# Nanobody substitutions against a Streptomyces syringium acyl carrier protein

Target, acyl carrier protein from Streptomyces syringium (possibly one domain of it): MSGVYDAVFGVLTGTLAVPAAEVGPQRDLDALHLDSLARAELALTLKELLGVPCSDHDVPATATVGGLAALLDARLADRTRAPGGEAP

Starting nanobody, numbered sequentially along the chain: EVQLLESGGGLVQPGGSLRLSCAASGRTFSILSMGWFRQAPGKGREFVATIRWSTGTTYYGDSVKGRFTISRDNSKNTAYLQMNSLRAEDTAVYYCAAEVFIYSGGRVIGLKEYWGQGTQVTVSS

Folding the sequences together gives this model.
Amino acid sequence: MSGVYDAVFGVLTGTLAVPAAEVGPQRDLDALHLDSLARAELALTLKELLGVPCSDHDVPATATVGGLAALLDARLADRTRAPGGEAP
Amino acid sequence: EVQLLESGGGLVQPGGSLRLSCAASGRTFSILSMGWFRQAPGKGREFVATIRWSTGTTYYGDSVKGRFTISRDNSKNTAYLQMNSLRAEDTAVYYCAAEVFIYSGGRVIGLKEYWGQGTQVTVSS
Repeated sequence: MSGVYDAVFGVLTGTLAVPAAEVGPQRDLDALHLDSLARAELALTLKELLGVPCSDHDVPATATVGGLAALLDARLADRTRAPGGEAP
Repeated sequence: EVQLLESGGGLVQPGGSLRLSCAASGRTFSILSMGWFRQAPGKGREFVATIRWSTGTTYYGDSVKGRFTISRDNSKNTAYLQMNSLRAEDTAVYYCAAEVFIYSGGRVIGLKEYWGQGTQVTVSS
């Protein structure tokens, strides 16, 4: 299980208070009872936590938890810029 | 906190080889990626190579493709950079860098970037 999935899981179960027993890779966001405002908060929180693009368009009600994690993992992989600024 | 421990640099003749190592240590982390950047005197920092930890997928800068190989050993939290067919223009300080998930209370609380102190590689006849 990747750290990206753990991040999505943590925001769902912490910030958004989704019961952990309800979260799984194949569960869609609608099945977790996340309305559009909650999904927007999910996107914003993941964007800030991971430092990659994530907006309302990335978290439709039909998205699965695993699919969202895979999307964000791919965006982290697509970074073409060097991490950080100056060397020590 | 996480620390990167680098080793493996030195002086080598053109056409020679060196192997760099970078080991991550610390508490409550998992690695997203690890890699190397280099900086020659009077020049900006140049991307060399990176490896995604979960998949083993590798990426290389254009100037080193075909000559350098990055790999990892998950059990040791260590990445390796095998540098073959070295040239004078490869002379630089090589910096290991890692992106690391930091956990607290069983949850990811951040994705942080760490840098090693740098290792001199000198290619000279």

Every structure here is computed, and every statement about binding is deduced from those models, with no measurement behind it.

## 1. R52N/I109W

R52N in CDR2 and I109W in CDR3 together give a large predicted loss against the starting design, which remains the baseline. Binder R52 forms a salt bridge with target D73, hydrogen-bonds to its backbone and lies against target A77, while binder I109 only grazes target L49. The variant cannot be placed reliably on the target. Asparagine is too short and lacks the charge to reproduce the arginine's interactions, but the added bulk of tryptophan could also be responsible.

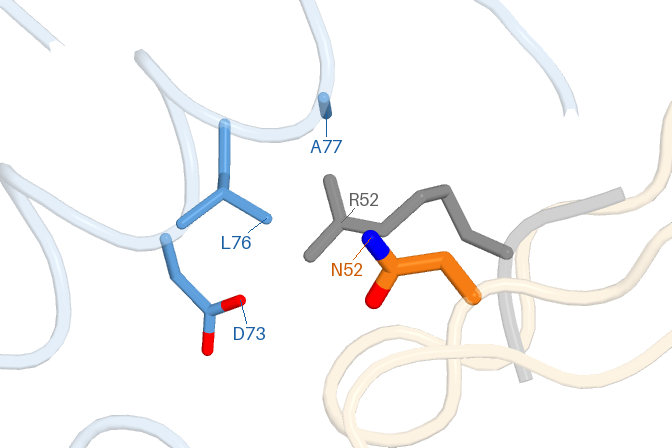
R52N beside target D73, L76 and A77, with the old side chain in gray, the new one in orange and target residues in blue. Each close-up shows one of several predicted models, with close polar atoms joined by dashes; the text goes by what most predictions agree on, which may be fewer bonds.

## 2. S30A

Predicted binding is essentially unchanged by S30A in CDR1, and the substitution is not kept. The serine brushes target G3, and the alanine makes no consistent contact. The hydroxyl therefore seems to contribute little.

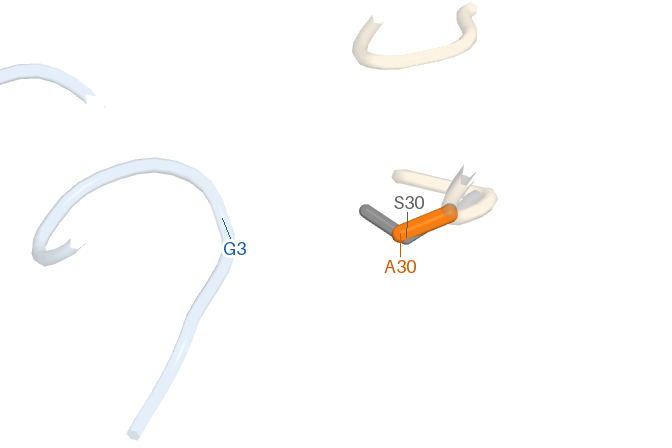
S30A near target G3.

## 3. F101N

F101N in CDR3 leaves predicted binding about level, so the baseline stands. The phenylalanine rests against target G3 and V4, whereas the asparagine has no stable partner and the nanobody adopts a different pose. Because the binding arrangement changes, this result does not show that the ring is dispensable in the original one.

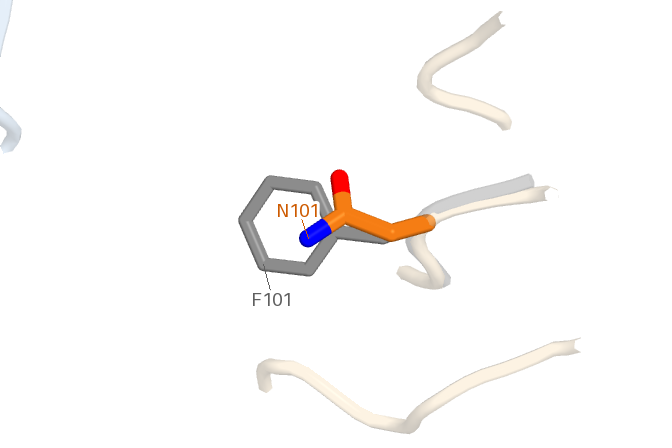
F101N, with the old binder superimposed on the new pose and no target residue near enough to be drawn.

## 4. R107I/G110D

The CDR3 pair R107I/G110D is predicted to improve binding and becomes the baseline. Binder R107 skims target G10, T13 and G14, while I107 settles against G10. Glycine leaves the surface of a helix exposed, which may suit a compact hydrophobic group better than a long, charged one. Binder D110, like the glycine before it, is only marginally in contact with target L49, and binder L111 loses its packing with target L76. The new contact at 107 is a plausible source of the gain, but neither substitution is tested alone.

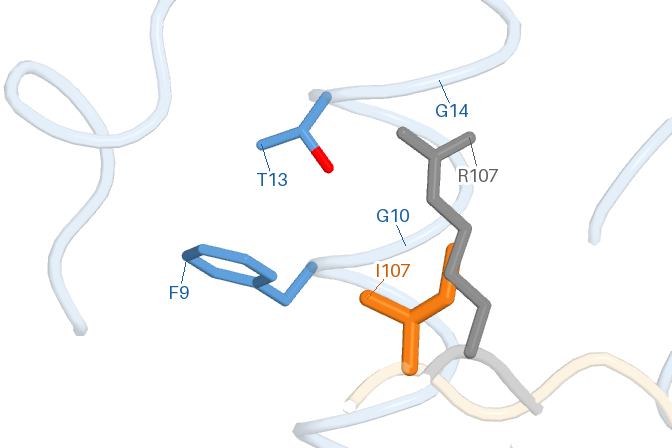
R107I beside target F9, G10, T13 and G14.

## 5. Y103W/L111M

With Y103W/L111M, both in CDR3, the nanobody is a poorer predicted binder, and the pair is dropped. Tryptophan still lies against target D6 but lacks the tyrosine's hydrogen bond to it. Methionine engages target L50 and L76, which the leucine only grazes.

The pose shifts: binder L32 moves from target L76 to G3, binder Y59 meets target A77, and binder F101 reaches target A7. The extra packing brings no net benefit, perhaps because of the lost hydrogen bond or the displacement.

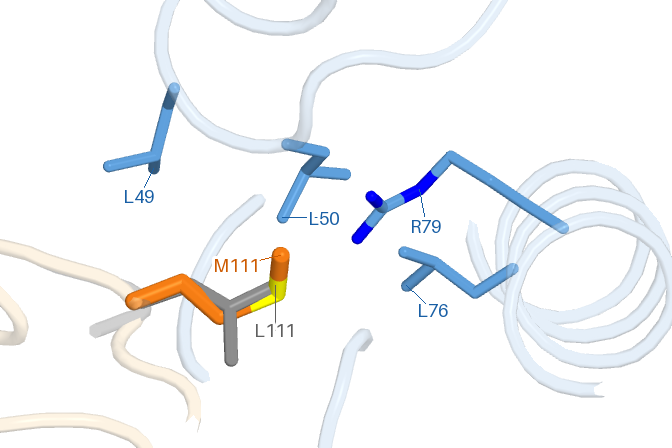
L111M among target L49, L50, L76 and R79.

## 6. E99T

E99T in CDR3 is predicted to impair binding and is not carried forward. The glutamate forms a salt bridge with target R79, which a short, neutral threonine cannot replace. The nanobody takes up another pose, with T99 hydrogen-bonded to target D35. This suggests that the charge pair helps hold the baseline orientation.

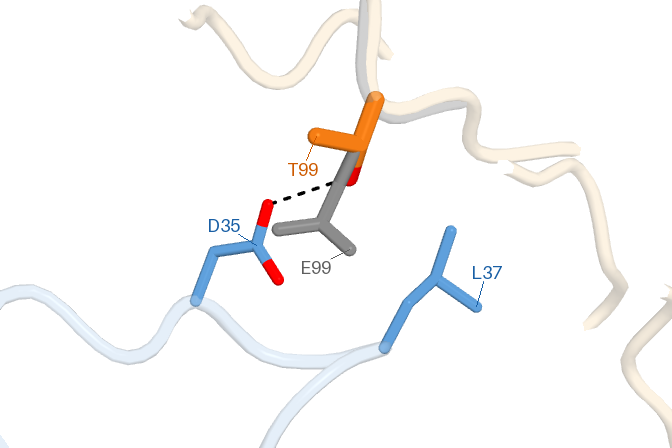
E99T with target D35 and L37, the old binder overlaid on the new pose.

## 7. Y103K

Y103K gives a predicted loss, leaving the baseline as it is. The tyrosine both hydrogen-bonds to target D6 and lies against it. Lysine replaces these contacts with a salt bridge, and binder framework residue R45 gains a hydrogen bond to the backbone of target G85. Complementary charge is apparently not enough here, possibly because a flexible lysine cannot provide the shape and support of the ring.

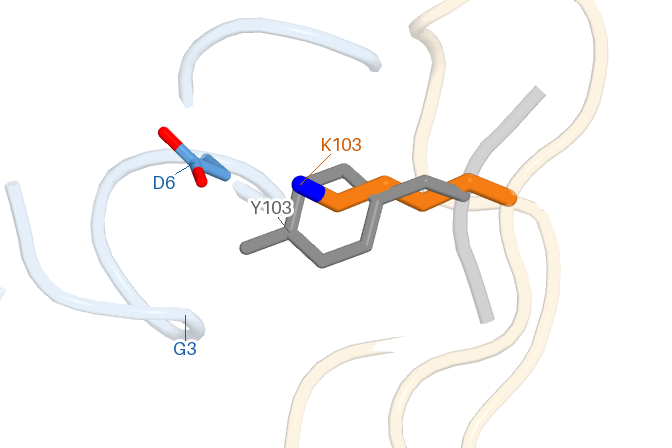
Y103K beside target G3 and D6.

## 8. F101M/D110Y

The CDR3 combination F101M/D110Y is a much poorer predicted binder and is discarded. In the baseline, binder F101 covers target G3 and V4, and binder D110 sits at the edge of target L49. The variant yields no dependable model of the complex. Methionine retains hydrophobicity without the flat ring, and tyrosine adds bulk at a marginal position, so either could be at fault.

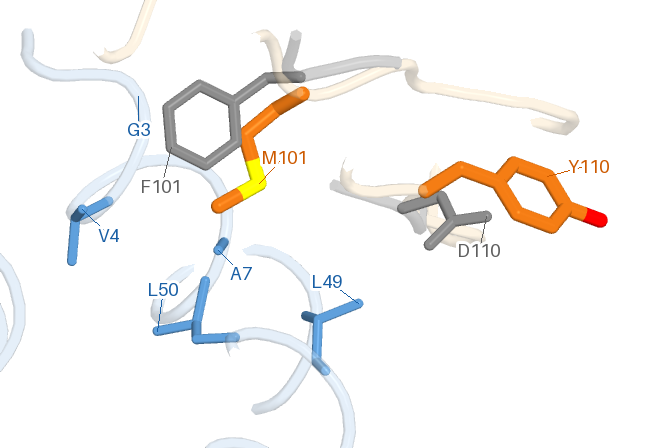
F101M/D110Y with target G3, V4, A7, L49 and L50.

## 9. S30G/E113K

S30G in CDR1 and E113K in CDR3 produce a predicted gain, and both enter the baseline. The serine's light contact with target G3 disappears, and neither residue at binder position 113 touches the target consistently.

The new interactions arise elsewhere. Binder E99 hydrogen-bonds to target T80, binder L111 regains target L76, and binder framework residue W115 hydrogen-bonds to the backbone of target E86. Altered loop flexibility or charge might act indirectly, but the contacts do not reveal which substitution matters.

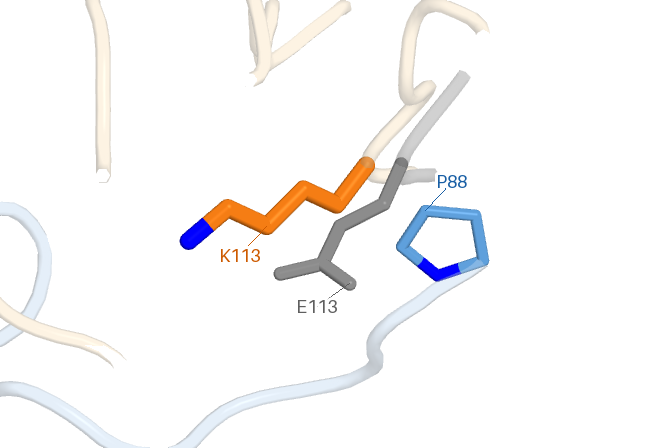
E113K near target P88.

## 10. F101R

A large predicted loss follows F101R, and the baseline retains phenylalanine. The ring's contacts with target G3 and V4 give way to a complex with no trustworthy placement. A charged guanidinium group is probably a poor match for this nonpolar patch.

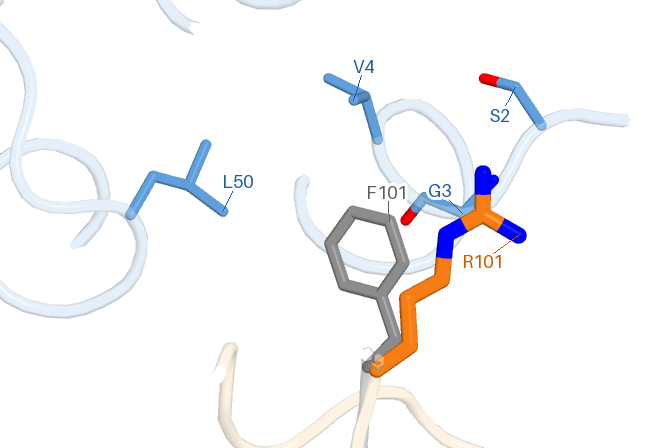
F101R, with the variant laid onto the earlier design's pose, near target S2, G3, V4 and L50.

## 11. V108P

V108P in CDR3 makes a better predicted binder and is adopted. The valine contacts target D6 and A7, while the proline nestles among target A7, G10, V11 and L49. Its ring offers a compact nonpolar surface and restricts the backbone, which may hold the loop in a shape suited to this patch.

Binder L32 also gains contact with target G3, binder T55 with target S2, and binder F101 with target A7. In exchange, binder I107 loses its packing with target G10, and binder Y103 loses its hydrogen bond and close contact with target D6. The broader nonpolar fit appears to outweigh these losses.

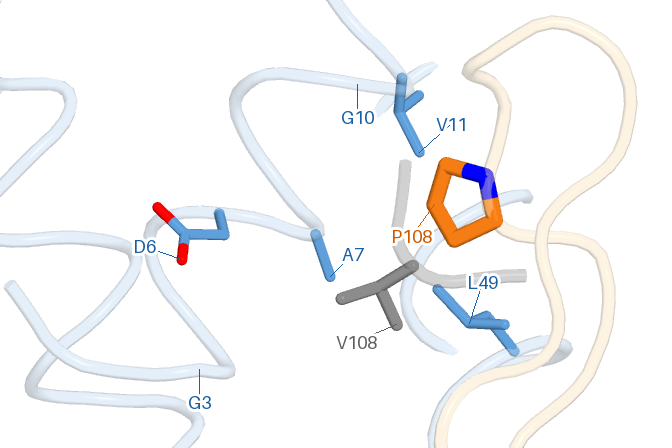
V108P among target G3, D6, A7, G10, V11 and L49.

## 12. Y103Q

Y103Q is predicted to impair binding sharply and is set aside. By now the tyrosine only brushes target D6 and A7, and the glutamine has no lasting contact. So small a change at the interface does not explain the size of the loss. The tyrosine may help shape CDR3 itself.

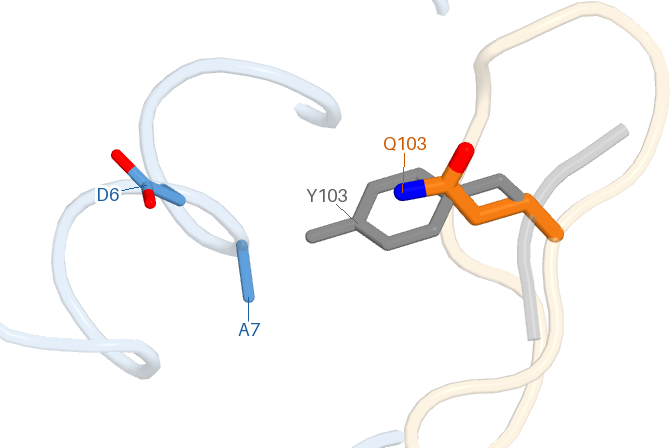
Y103Q near target D6 and A7.

## 13. G106P

G106P in CDR3 yields a predicted gain and joins the baseline. The glycine lightly touches target G10, and the proline lightly touches both G10 and G14. Binder L32 also comes to rest against target V4. With so little direct contact added at 106, a stiffer loop is a reasonable, though unproven, explanation.

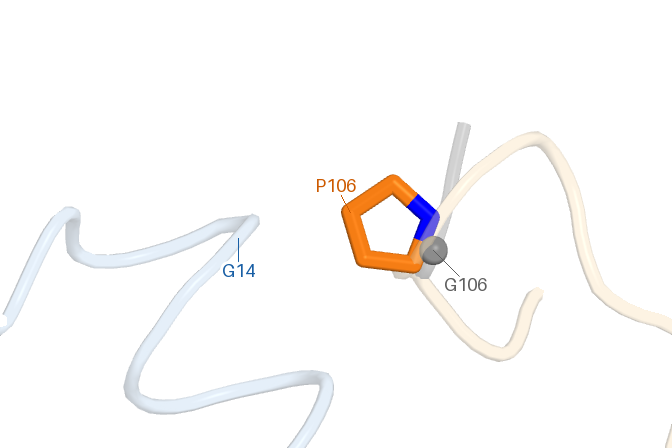
G106P beside target G14.

## 14. Y103R

Y103R makes a far poorer predicted binder and is not retained. The tyrosine's faint contacts with target D6 and A7 become a faint arginine contact with target G10, with no salt bridge to D6. The pose shifts, so that binder L32 trades target V4 for L76, binder F101 loses V4, and binder framework residue F47 loses target T80. These distant effects fit the idea that Y103 supports the binding geometry.

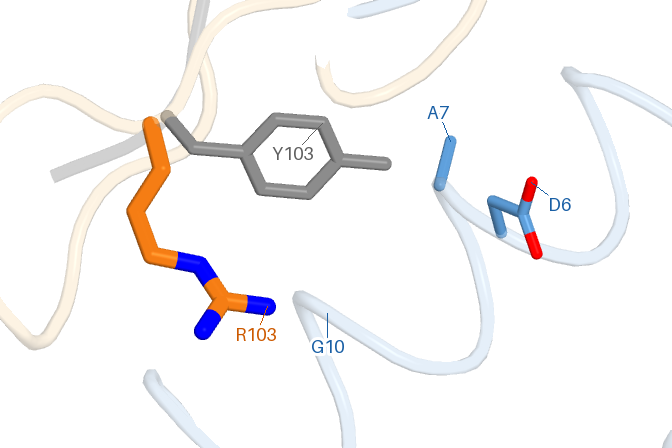
Y103R with target D6, A7 and G10.

## 15. R52L

R52L causes a large predicted loss, so arginine stays. Leucine merely grazes target D73 and can form neither the salt bridge nor the backbone hydrogen bond. Binder L111 gains contact with target L50, while binder L32 loses target V4. As a single substitution, this is the clearest evidence that the polar interactions of binder R52 matter.

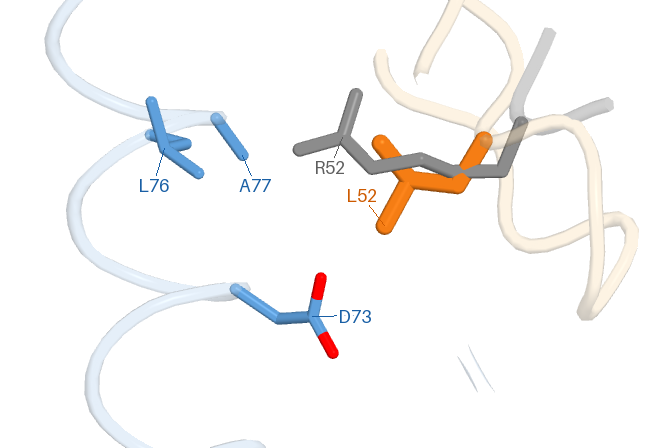
R52L beside target D73, L76 and A77.

## 16. F101H

Predicted binding is severely impaired by F101H, which is rejected. In this baseline the phenylalanine is surrounded by target G3, V4, A7, L49 and L50. With histidine, no convincing bound arrangement emerges. Aromatic character alone seems insufficient, as the smaller, more polar ring is likely a poor fit for these hydrophobic surroundings.

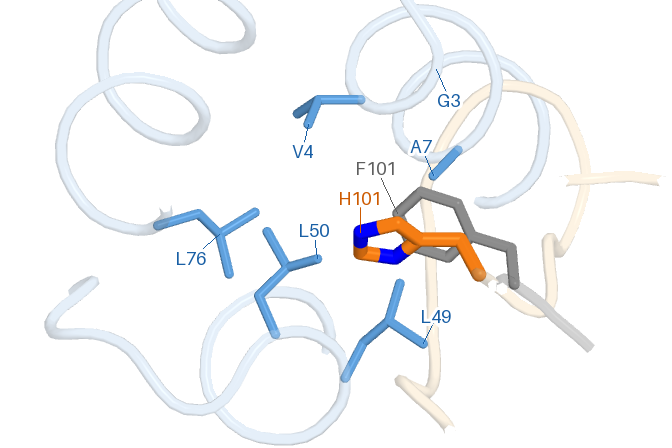
F101H, with the variant placed on the earlier design's pose, among target G3, V4, A7, L49, L50 and L76.

## 17. R52F/E99H

R52F/E99H results in a large predicted loss, and the baseline is unchanged. Binder R52 gives up its salt bridge and backbone hydrogen bond to target D73, and binder E99 its salt bridge to target R79. Instead, F52 lies against target A77 and T80, and H99 against T80. The pose shifts, and binder L32 leaves target G3 and V4. Ring packing does not appear to compensate for the charge pairs, although the share of each substitution is unknown.

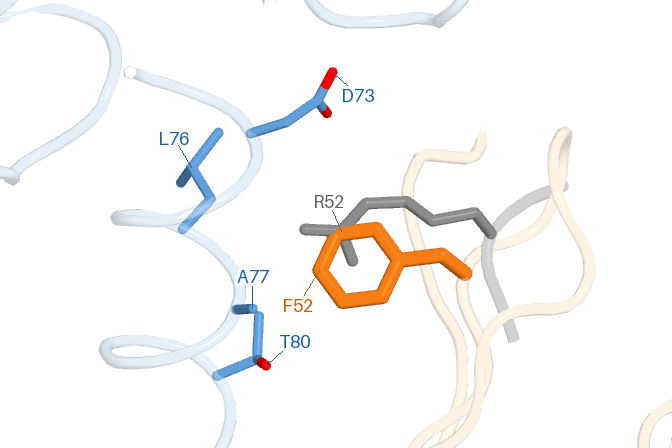
R52F with target D73, L76, A77 and T80.

## Final design

The best design is the baseline from step 13, carrying S30G/G106P/R107I/V108P/G110D/E113K. It is a far better predicted binder than the starting nanobody, and its interface is modelled with confidence.

Final sequence: EVQLLESGGGLVQPGGSLRLSCAASGRTFGILSMGWFRQAPGKGREFVATIRWSTGTTYYGDSVKGRFTISRDNSKNTAYLQMNSLRAEDTAVYYCAAEVFIYSGPIPIDLKKYWGQGTQVTVSS

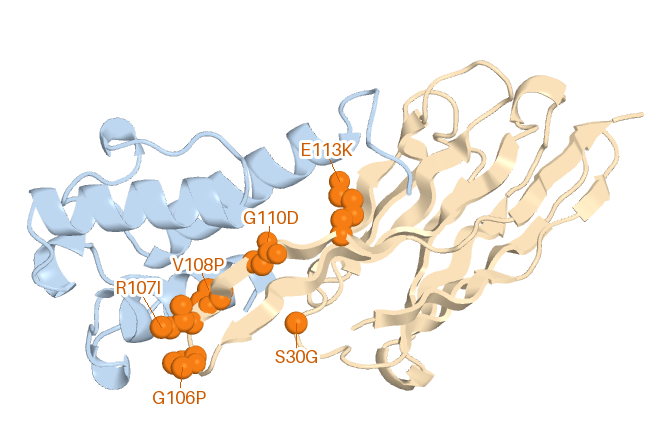
The whole final complex, with the target in pale blue, the binder in pale orange and side chains that differ from the start as orange spheres.

## What the predictions favor against this target

The predictions favor close nonpolar contact with the target's helical surface from G3 to G14 and with nearby L49 and L50. Binder F101 and P108 fill this patch, with L32 against target G3 and V4 and I107 against target G14. Phenylalanine is preferred at 101: arginine and histidine give large predicted losses, and asparagine breaks even only in another pose. Prolines at 106 and 108 each bring a predicted gain, possibly by stiffening CDR3.

On the target helix running from D73 to R81, the models favor complementary charges, with binder R52 paired to D73 and binder E99 to R79. Binder F47 covers target T80 and R81, and binder Y59 covers A77 and R81. At the margins, binder T55 meets target S2, and framework residues R45 and W115 contact the target's E86–P88 tail, although none of these supporting positions is varied.

The changes to avoid are removing either charge pair, placing polar side chains at 101 and replacing Y103. Every variant lacking that tyrosine is a poorer predicted binder, even when its own contacts are slight and even when the replacement offers a positive charge to target D6.